# Designing a nanobody against a bacterial MOSC domain-containing protein

Target sequence: MKVAQIWRYPVKSMAGEQIDHARIGPLGIEGDRVVHVENEDGHVITSRTHHRLLGHHATLNESGEPMVDGLLWSDPKVREDVVDIVGQGAKLVRDDSSDRFDVLPMLVATDGAIAVFGRDGRRLRPNLVIGGVDGMAERSWLGQCLHIGEVIIGIQDLRGRCIMTTFDPDSLKQDRQVLTDIVRRFEGTLALNCFVIRGGDIRVGDTVELARHRECEAVRA

Starting nanobody, numbered sequentially along the chain: QVQLVETGGGLVQAGGSLRLSCAASGSTSDIYATGWFRQAPGKEREFVATIYYIASITYYADSVKGRFTISRDNGKNMVYLQMHSLKPEDTAIYYCAARGMTPYENFGEYQYWGQGTQVTVSS

Here is the predicted structure of the unmutated complex.
Amino acid sequence: MKVAQIWRYPVKSMAGEQIDHARIGPLGIEGDRVVHVENEDGHVITSRTHHRLLGHHATLNESGEPMVDGLLWSDPKVREDVVDIVGQGAKLVRDDSSDRFDVLPMLVATDGAIAVFGRDGRRLRPNLVIGGVDGMAERSWLGQCLHIGEVIIGIQDLRGRCIMTTFDPDSLKQDRQVLTDIVRRFEGTLALNCFVIRGGDIRVGDTVELARHRECEAVRA
Amino acid sequence: QVQLVETGGGLVQAGGSLRLSCAASGSTSDIYATGWFRQAPGKEREFVATIYYIASITYYADSVKGRFTISRDNGKNMVYLQMHSLKPEDTAIYYCAARGMTPYENFGEYQYWGQGTQVTVSS
């Protein structure tokens, strides 16, 4: 198995970027979901309720600062775009804490499961896509871990999917059949909720090995 | 720097229970996981359990699953190992250990270790 794709989403609920290498820290891919949108009352807004956020493309610049559609995340035009979607008083907020994740810091999909799904894998918003996996084999991986060089990623459970999967990643056109298919064929879950046991650097093409629970904890003298 | 102190060890009959405590002090905001290890005489130190502070995710060694529970105080400076159905094979020195996020080059290692507490299970 190999790392086929790496994805980073610097602004929560916005489209992200495909990258060829990433630093993996205790909170996942460095720079992932570090900015989010709040309404005037300070409540976090997501694409579950405001799907047009998915139409904005977030990246990191070379200094590690979030960009939205080629502008700094702090640019007044970015705020205007967010206000147009969410309403008056909406703003972007930086949060580097572990509270920024809805579930866990890493979402891992496989090429096999995406092929069985039969839709664009970007609908799943994975951080990693593992290549060389047959069918739905990932469903047997719960409680195990992935070794990618010195990086160790723990596999906690299956990711429950929601209405966000129904929006086309390019057109934002809604196809409700996508979620209906996930519920019917996959019991409402696709991809793996994961966390970081051991960090380091990963690259597209790196070898991935599945390891048993007892091999997941590293102890060094 | 982080300092760890274990308490709650002692002598207990087989089938009994103990609760170990790990108190952390110093730069405790850097800790992202705390675990328990044990070392019996003449054996290598072995993993017992760990808690990752993100979503309170826990791991257990197969030998202790269903008998031991690791937990964390919401104040984040205390980690516990609740041990039930103790066996003579559980006799060891128990160490609390913690993983810090900094320095980044040491991420993924148990950098901080307590001095250990003796657990003795008599038959």
């Amino acid at each position: 198995m190999k790392v086929a794709q790496i994805w980073r989403y610097p602004v929560k609920s916005m489209a992200g970027e495909q990258i060829d290498h990433a630093r993996i820290g205790p909170l996942g891919i460095e720079g992932d979901r570090v900015v989010h949108v709040e309404n005037e009352d300070g409540h976090v807004i997501t694409s579950r309720t405001h799907h047009r956020l998915l139409g904005h493309h977030a990246t990191l610049n070379e200094s590690g600062e979030p960009m939205v559609d080629g502008l700094l995340w702090s640019d007044p035009k970015v705020r205007e775009d967010v206000v147009d979607i969410v309403g008056q008083g909406a703003k972007l907020v930086r949060d580097d804490s572990s509270d920024r994740f809805d579930v866990l810091p890493m979402l891992v999909a496989t090429d096999g499961a995406i092929a069985v799904f039969g839709r664009d894998g970007r609908r799943l918003r994975p951080n990693l896509v593992i290549g060389g996996v047959d069918g739905m084999a990932e469903r047997s991986w719960l409680g195990q871990c992935l070794h990618i060089g010195e990086v160790i990623i723990g596999i906690q459970d299956l990711r429950g999917r929601c209405i966000m999967t129904t929006f086309d990643p390019d057109s934002l056109k809604q196809d409700r059949q996508v979620l209906t298919d996930i519920v019917r064929r996959f019991e409402g879950t696709l991809a793996l909720n994961c966390f970081v046991i051991r960090g380091g650097d990963i690259r597209v093409g790196d070898t991935v090995e599945l390891a048993r629970h007892r091999e997941c904890e590293a102890v060094r003298a | 720097q982080v300092q760890l102190v274990e308490t709650g060890g002692g002598l207990v009959q087989a089938g009994g229970s103990l609760r170990l405590s790990c108190a952390a002090s110093g730069s405790t905001s850097d800790i992202y996981a705390t675990g328990w290890f044990r070392q019996a005489p003449g054996k290598e130190r072995e993993f017992v359990a760990t808690i990752y502070y993100i979503a309170s995710i826990t791991y257990y060694a197969d030998s202790v699953k269903g008998r031991f529970t690791i937990s964390r105080d919401n104040g984040k400076n205390m980690v516990y190992l609740q041990m039930h159905s103790l066996k003579p094979e559980d006799t060891a020195i128990y160490y609390c250990a913690a993983r810090g996020m900094t320095p980044y080059e040491n991420f993924g290692e148990y950098q901080y270790w307590g001095q250990g507490t003796q657990v003795t299970v008599s038959s």

All structures and outcomes here come from computer prediction, and none was measured.

## Design 1: Y52S and Y59Q

The nanobody's Tyr52 and Tyr59, both in CDR2, lie against Phe195 and Ile197 in a strand of the target. Tyr52 also hydrogen-bonds to target Glu217, and Tyr59 reaches target His213.

Computed binding goes down sharply, and no reliable pose emerges. Smaller polar side chains probably cannot cover this hydrophobic patch, though the paired mutations cannot be judged separately.

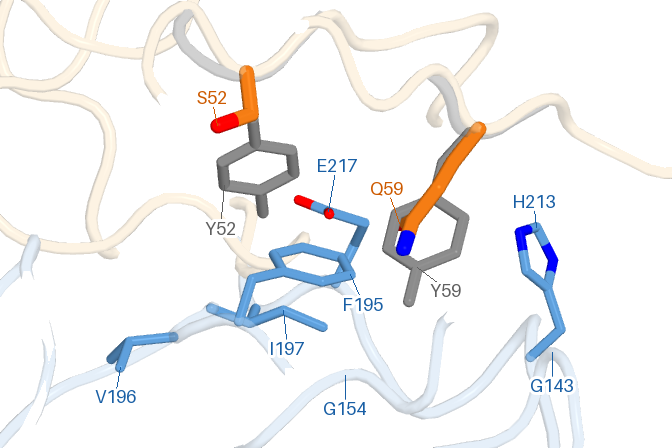
Y52S and Y59Q are overlaid on the earlier pose near target Phe195, Ile197, His213 and Glu217, with old side chains gray, new ones orange and target residues blue. Throughout, dashed lines are the polar contacts of just the one model drawn; the discussion ignores those that don't recur across predictions.

## Design 2: A55S and F107V

Ala55 in CDR2 only grazes target Leu104. Phe107 in CDR3 spreads across target Gly25, Pro26, Val196, Arg198 and Gly199.

The pair is predicted to impair binding severely, and the binder's placement becomes uncertain. Valine is probably too small to span the surface the ring covered, but the serine may also contribute.

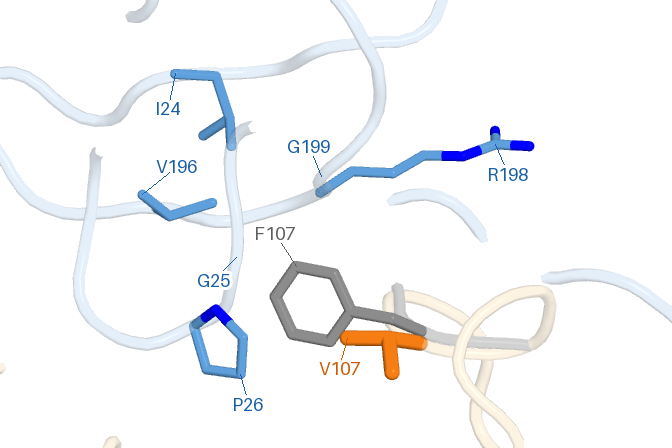
F107V is overlaid on the earlier pose beside target Pro26, Val196, Arg198 and Gly199.

## Design 3: T50F

Thr50 in CDR2 makes only slight contact with target Glu217.

With phenylalanine here, computed binding falls steeply and no dependable pose is found. A bulky nonpolar ring may crowd the glutamate. A residue with little contact does not necessarily have room to grow.

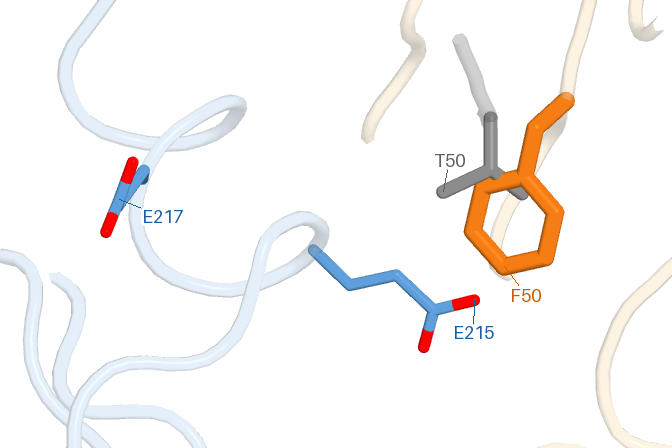
T50F is shown with target Glu215 and Glu217.

## Design 4: Y110A

Tyr110 in CDR3 hydrogen-bonds to target Glu217, which sits in a loop.

Alanine is predicted to impair binding, and it leaves the pose unresolved. A methyl group can neither reach the carboxylate nor donate a hydrogen bond, which plausibly explains the loss.

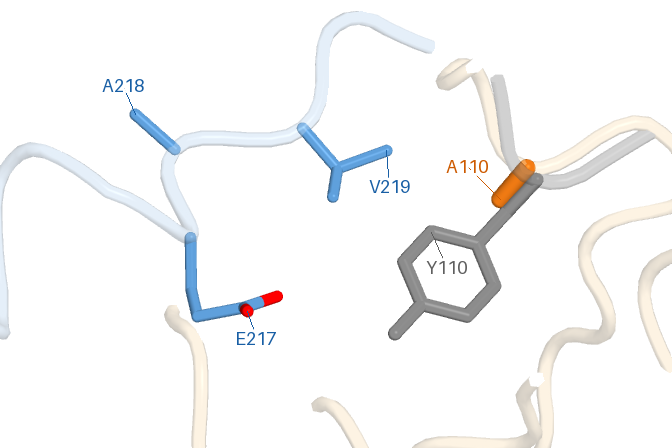
Y110A is shown with target Glu217, Ala218 and Val219.

## Design 5: Y32G

Tyr32 in CDR1 rests against Pro26 in a target loop.

Computed binding drops a long way, with no trustworthy pose. Aromatic rings pair well with proline, and glycine probably gives up that fit while making CDR1 more flexible. The starting sequence remains the working design.

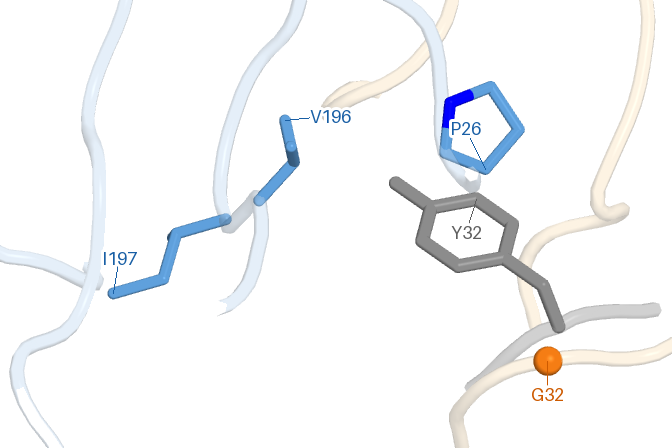
Y32G is shown with target Pro26, Val196 and Ile197.

## Design 6: E105V

Glu105 in CDR3 has no lasting contact with the target.

Computed binding goes up, and E105V enters the working design. Valine makes no lasting contact either, but other binder residues shift. Tyr32 gains a hydrogen bond to the backbone of target Ile197, and Thr50 and Tyr52 settle against target Glu217, while Tyr59 loses touch with Ile197. The effect seems indirect, perhaps through loop shape or the removal of a negative charge.

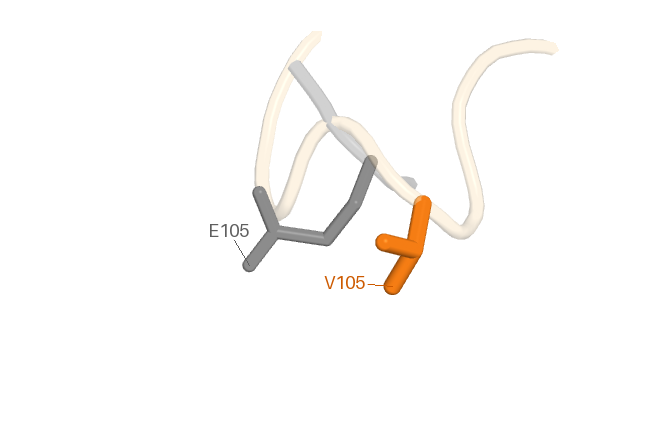
E105V is shown with no target residue near enough to draw.

## Design 7: T34V

Thr34 in CDR1 also lacks any steady contact with the target. Valine keeps its branched shape but replaces the hydroxyl with a methyl.

This mutation is predicted to improve binding and is carried forward. Val34 stays off the interface, but nearby Tyr32 now lies against target Val196 and hydrogen-bonds to the backbones of Pro26 and Val196 instead of Ile197. Binder Ile57 leaves target Leu104, and binder Tyr59 loses a hydrogen bond to target Gln156. Valine may help by repositioning Tyr32.

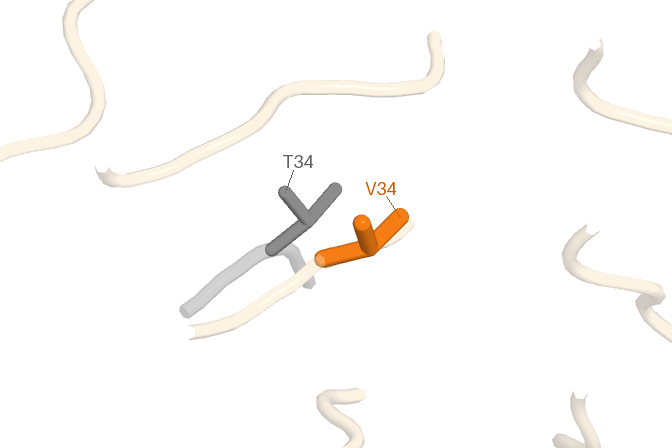
T34V is shown with no target residue within drawing range.

## Design 8: M101V

In the working design, Met101 in CDR3 touches target Pro26 and Leu27.

Computed binding goes down, so methionine stays. The shorter valine reaches Pro26 but not Leu27. Binder Tyr32 also gives up its new contacts and returns to the target's Ile197 backbone, a shift that an added hydrogen bond from binder Thr50 to target Glu217 apparently does not offset. Methionine may help hold Tyr32 in place.

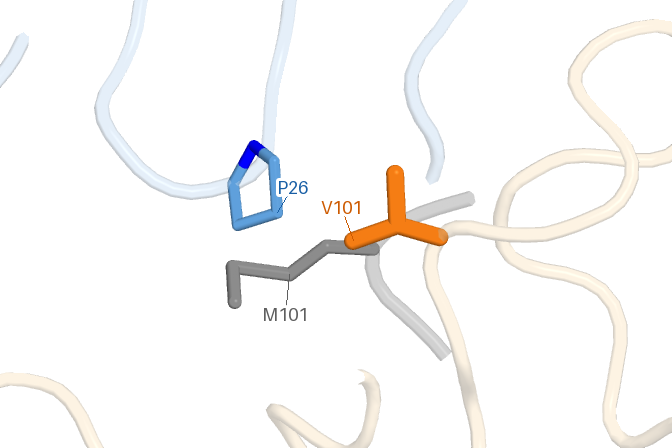
M101V is shown beside target Pro26, with the old binder overlaid on the new pose.

## Design 9: D30S

Asp30 in CDR1 makes no persistent contact with the target.

Serine is predicted to impair binding substantially and is dropped. It makes no persistent contact either. Binder Ile54 picks up target Leu104, but Tyr32 separates from target Val196, Ala55 leaves target Phe195, and the Ser56 backbone loses its hydrogen bond to target Gln156. Aspartate may support the loop conformations, but the contacts do not explain how.

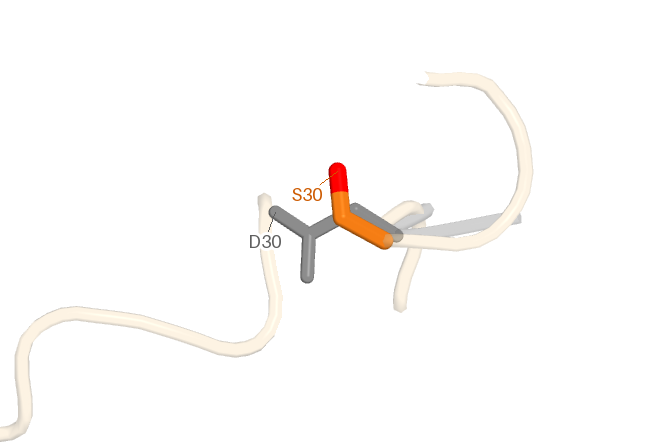
D30S is shown with no target residue close enough to appear.

## Design 10: S56Q and Y59E

Ser56 in CDR2 hydrogen-bonds to target Gln156 through both backbone and side chain. Tyr59 now covers target Phe195, Ile197 and Cys216.

Computed binding goes down heavily, and the pose cannot be established. Glutamate would put a charge on a hydrophobic patch near the target's own Glu217, and glutamine may be too long to reproduce serine's bonds. Either could be responsible, and neither is kept.

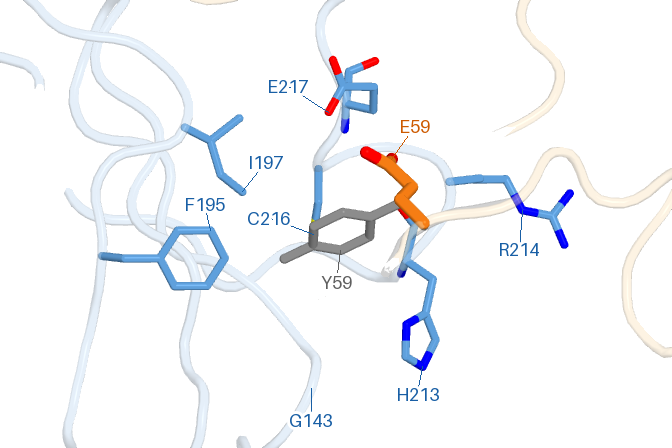
Y59E is overlaid on the earlier pose near target Phe195, Ile197, Cys216 and Glu217.

## Design 11: N106S

Asn106 in CDR3 does not consistently touch the target.

Computed binding is essentially unchanged, and the working design keeps asparagine. Serine also stays clear of the target. Binder Trp113 gains contact with target Ala221, while binder Tyr104 loses target Ile24. This position appears to accept either small polar residue.

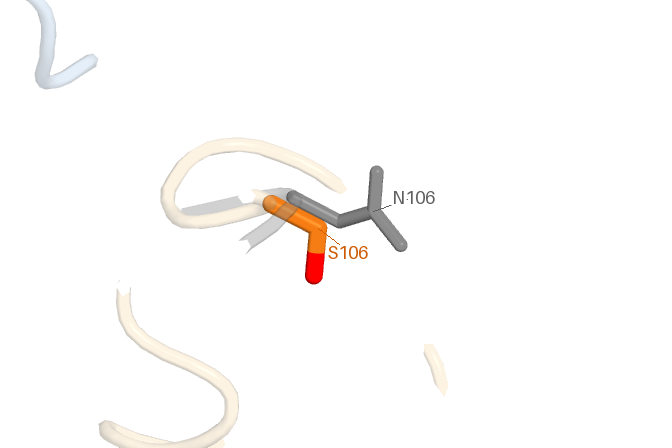
N106S is shown with no target residue nearby to draw.

## Design 12: V105L and F107W

Val105 has no steady target contact, whereas Phe107 still covers target Gly25, Pro26, Val196, Arg198 and Gly199.

Together the mutations are predicted to improve binding, and both join the working design. Leu105 remains off the interface. Trp107 keeps the phenylalanine's partners except Gly25. Its larger ring may cover the proline, valine and arginine more fully, but this design alone cannot assign the credit.

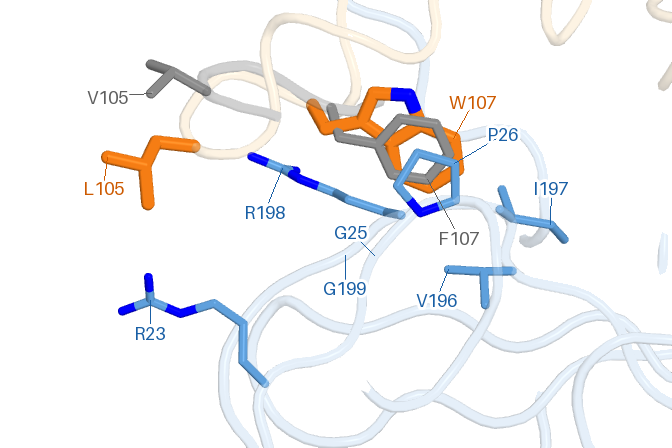
V105L and F107W are shown with target Gly25, Pro26, Val196, Arg198 and Gly199.

## Design 13: W107F

Trp107 lies across target Pro26, Val196, Arg198 and Gly199. This mutation restores phenylalanine while leaving Leu105 in place.

Computed binding goes down sharply, so tryptophan is retained. Phenylalanine touches the same residues, and the only contact lost is between framework Phe37 and target Ala221. This comparison isolates position 107: with Leu105 present, tryptophan is strongly favored. Its broader surface is a plausible reason, although the contacts alone do not explain so large a gap.

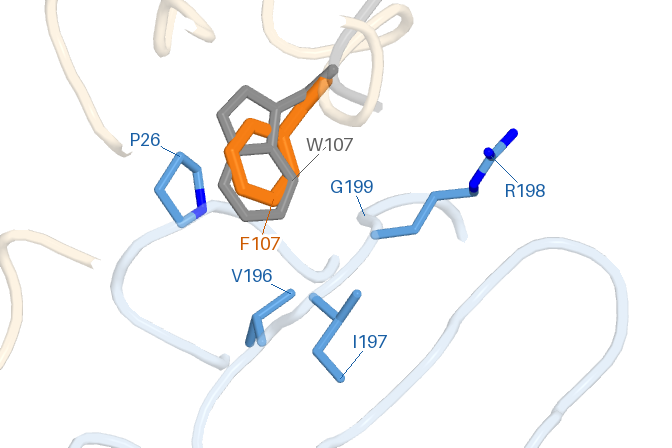
W107F is shown with target Pro26, Val196, Arg198 and Gly199.

## Design 14: T50L and Y110L

Binder Thr50 sits against target Glu217. Binder Tyr110 hydrogen-bonds to the same glutamate and touches target Val219.

The two leucines are predicted to impair binding greatly and are discarded. Leu110 keeps Val219 but cannot form the hydrogen bond, and Leu50 merely brushes Val219. Binder Tyr52 also loses target Ile197 and its own bond to Glu217, and Ala55 leaves target Phe195. Stripping hydroxyl groups from around the carboxylate probably hurts, consistent with designs 3 and 4, though each leucine's share is unknown.

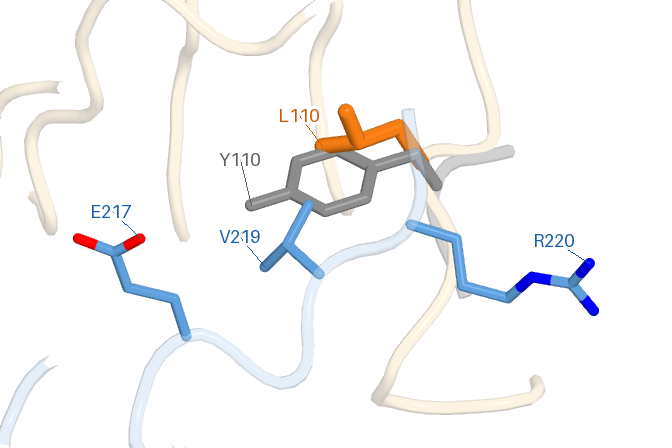
Y110L is shown with target Glu217, Val219 and Arg220.

## Design 15: Y52M

Tyr52 in CDR2 contacts target Phe195 and Ile197 while hydrogen-bonding to Glu217.

Methionine sends computed binding far down and yields no reliable pose, so tyrosine stays. Hydrophobicity alone seems insufficient. Methionine lacks both the ring and the hydroxyl, and the serine of design 1 lacks the ring and the reach.

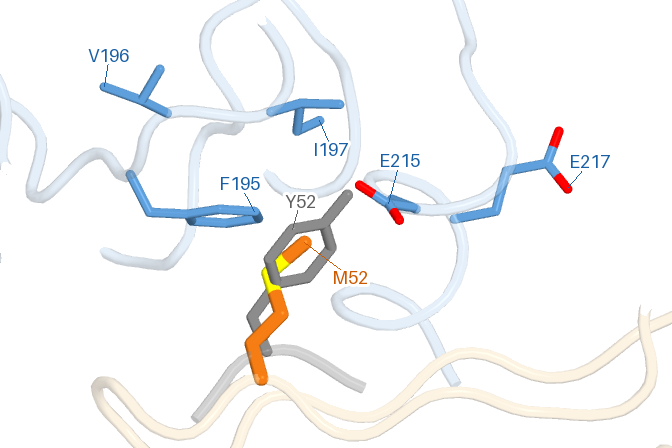
Y52M is shown with target Phe195, Ile197 and Glu217.

## Design 16: Y59H

Tyr59 in CDR2 now spans target Phe195, Ile197, His213, Cys216 and Glu217.

Histidine is predicted to impair binding markedly and is not adopted. It keeps Phe195, His213 and Glu217, even adding a hydrogen bond to the glutamate, but loses Ile197 and Cys216. Binder Ile54 and Ile57 gain target Leu104, while Phe37, Thr50 and Ala55 lose target contacts. Like glutamine and glutamate, histidine is probably too small and polar for this patch.

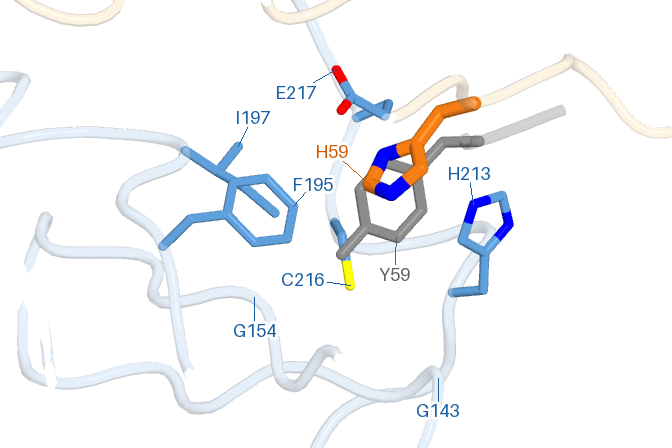
Y59H is shown with target Phe195, Ile197, His213, Cys216 and Glu217.

## The final design

Design 12 is the best overall, carrying T34V, E105L (by way of valine) and F107W. Its computed binding is far above that of the start, and its interface is predicted with confidence.

Final sequence: QVQLVETGGGLVQAGGSLRLSCAASGSTSDIYAVGWFRQAPGKEREFVATIYYIASITYYADSVKGRFTISRDNGKNMVYLQMHSLKPEDTAIYYCAARGMTPYLNWGEYQYWGQGTQVTVSS

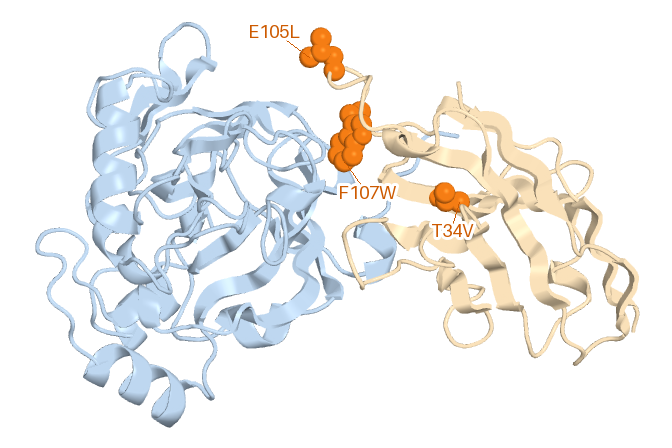
The final complex has the target in pale blue, the binder in pale orange and the side chains that differ from the start as orange spheres.

## What this target wants from a binder

The predictions favor large aromatic side chains along the target strand from Phe195 to Arg198 and at neighboring Pro26. Binder Tyr52 and Tyr59 cover Phe195 and Ile197. Binder Trp107 covers Pro26, Val196 and Arg198, and Tyr32 adds hydrogen bonds to the target backbone at Pro26 and Val196. Every design that shrinks one of these rings or removes it lowers computed binding.

Around target Glu217, the predictions favor hydroxyl-bearing partners: tyrosines at binder positions 52 and 110, with a compact threonine at 50. Binder Ser56 pairs with target Gln156 and framework Asp62 forms a salt bridge with target Arg214, though neither is tested alone.

Supporting positions in the binder matter too. The predictions favor valine at 34, a nonpolar residue in place of glutamate at 105, and keeping Asp30 and Met101, while 106 tolerates serine. They argue against bulky nonpolar residues at 50, smaller polar or acidic residues at 59, and losing the hydrogen bonds to target Glu217.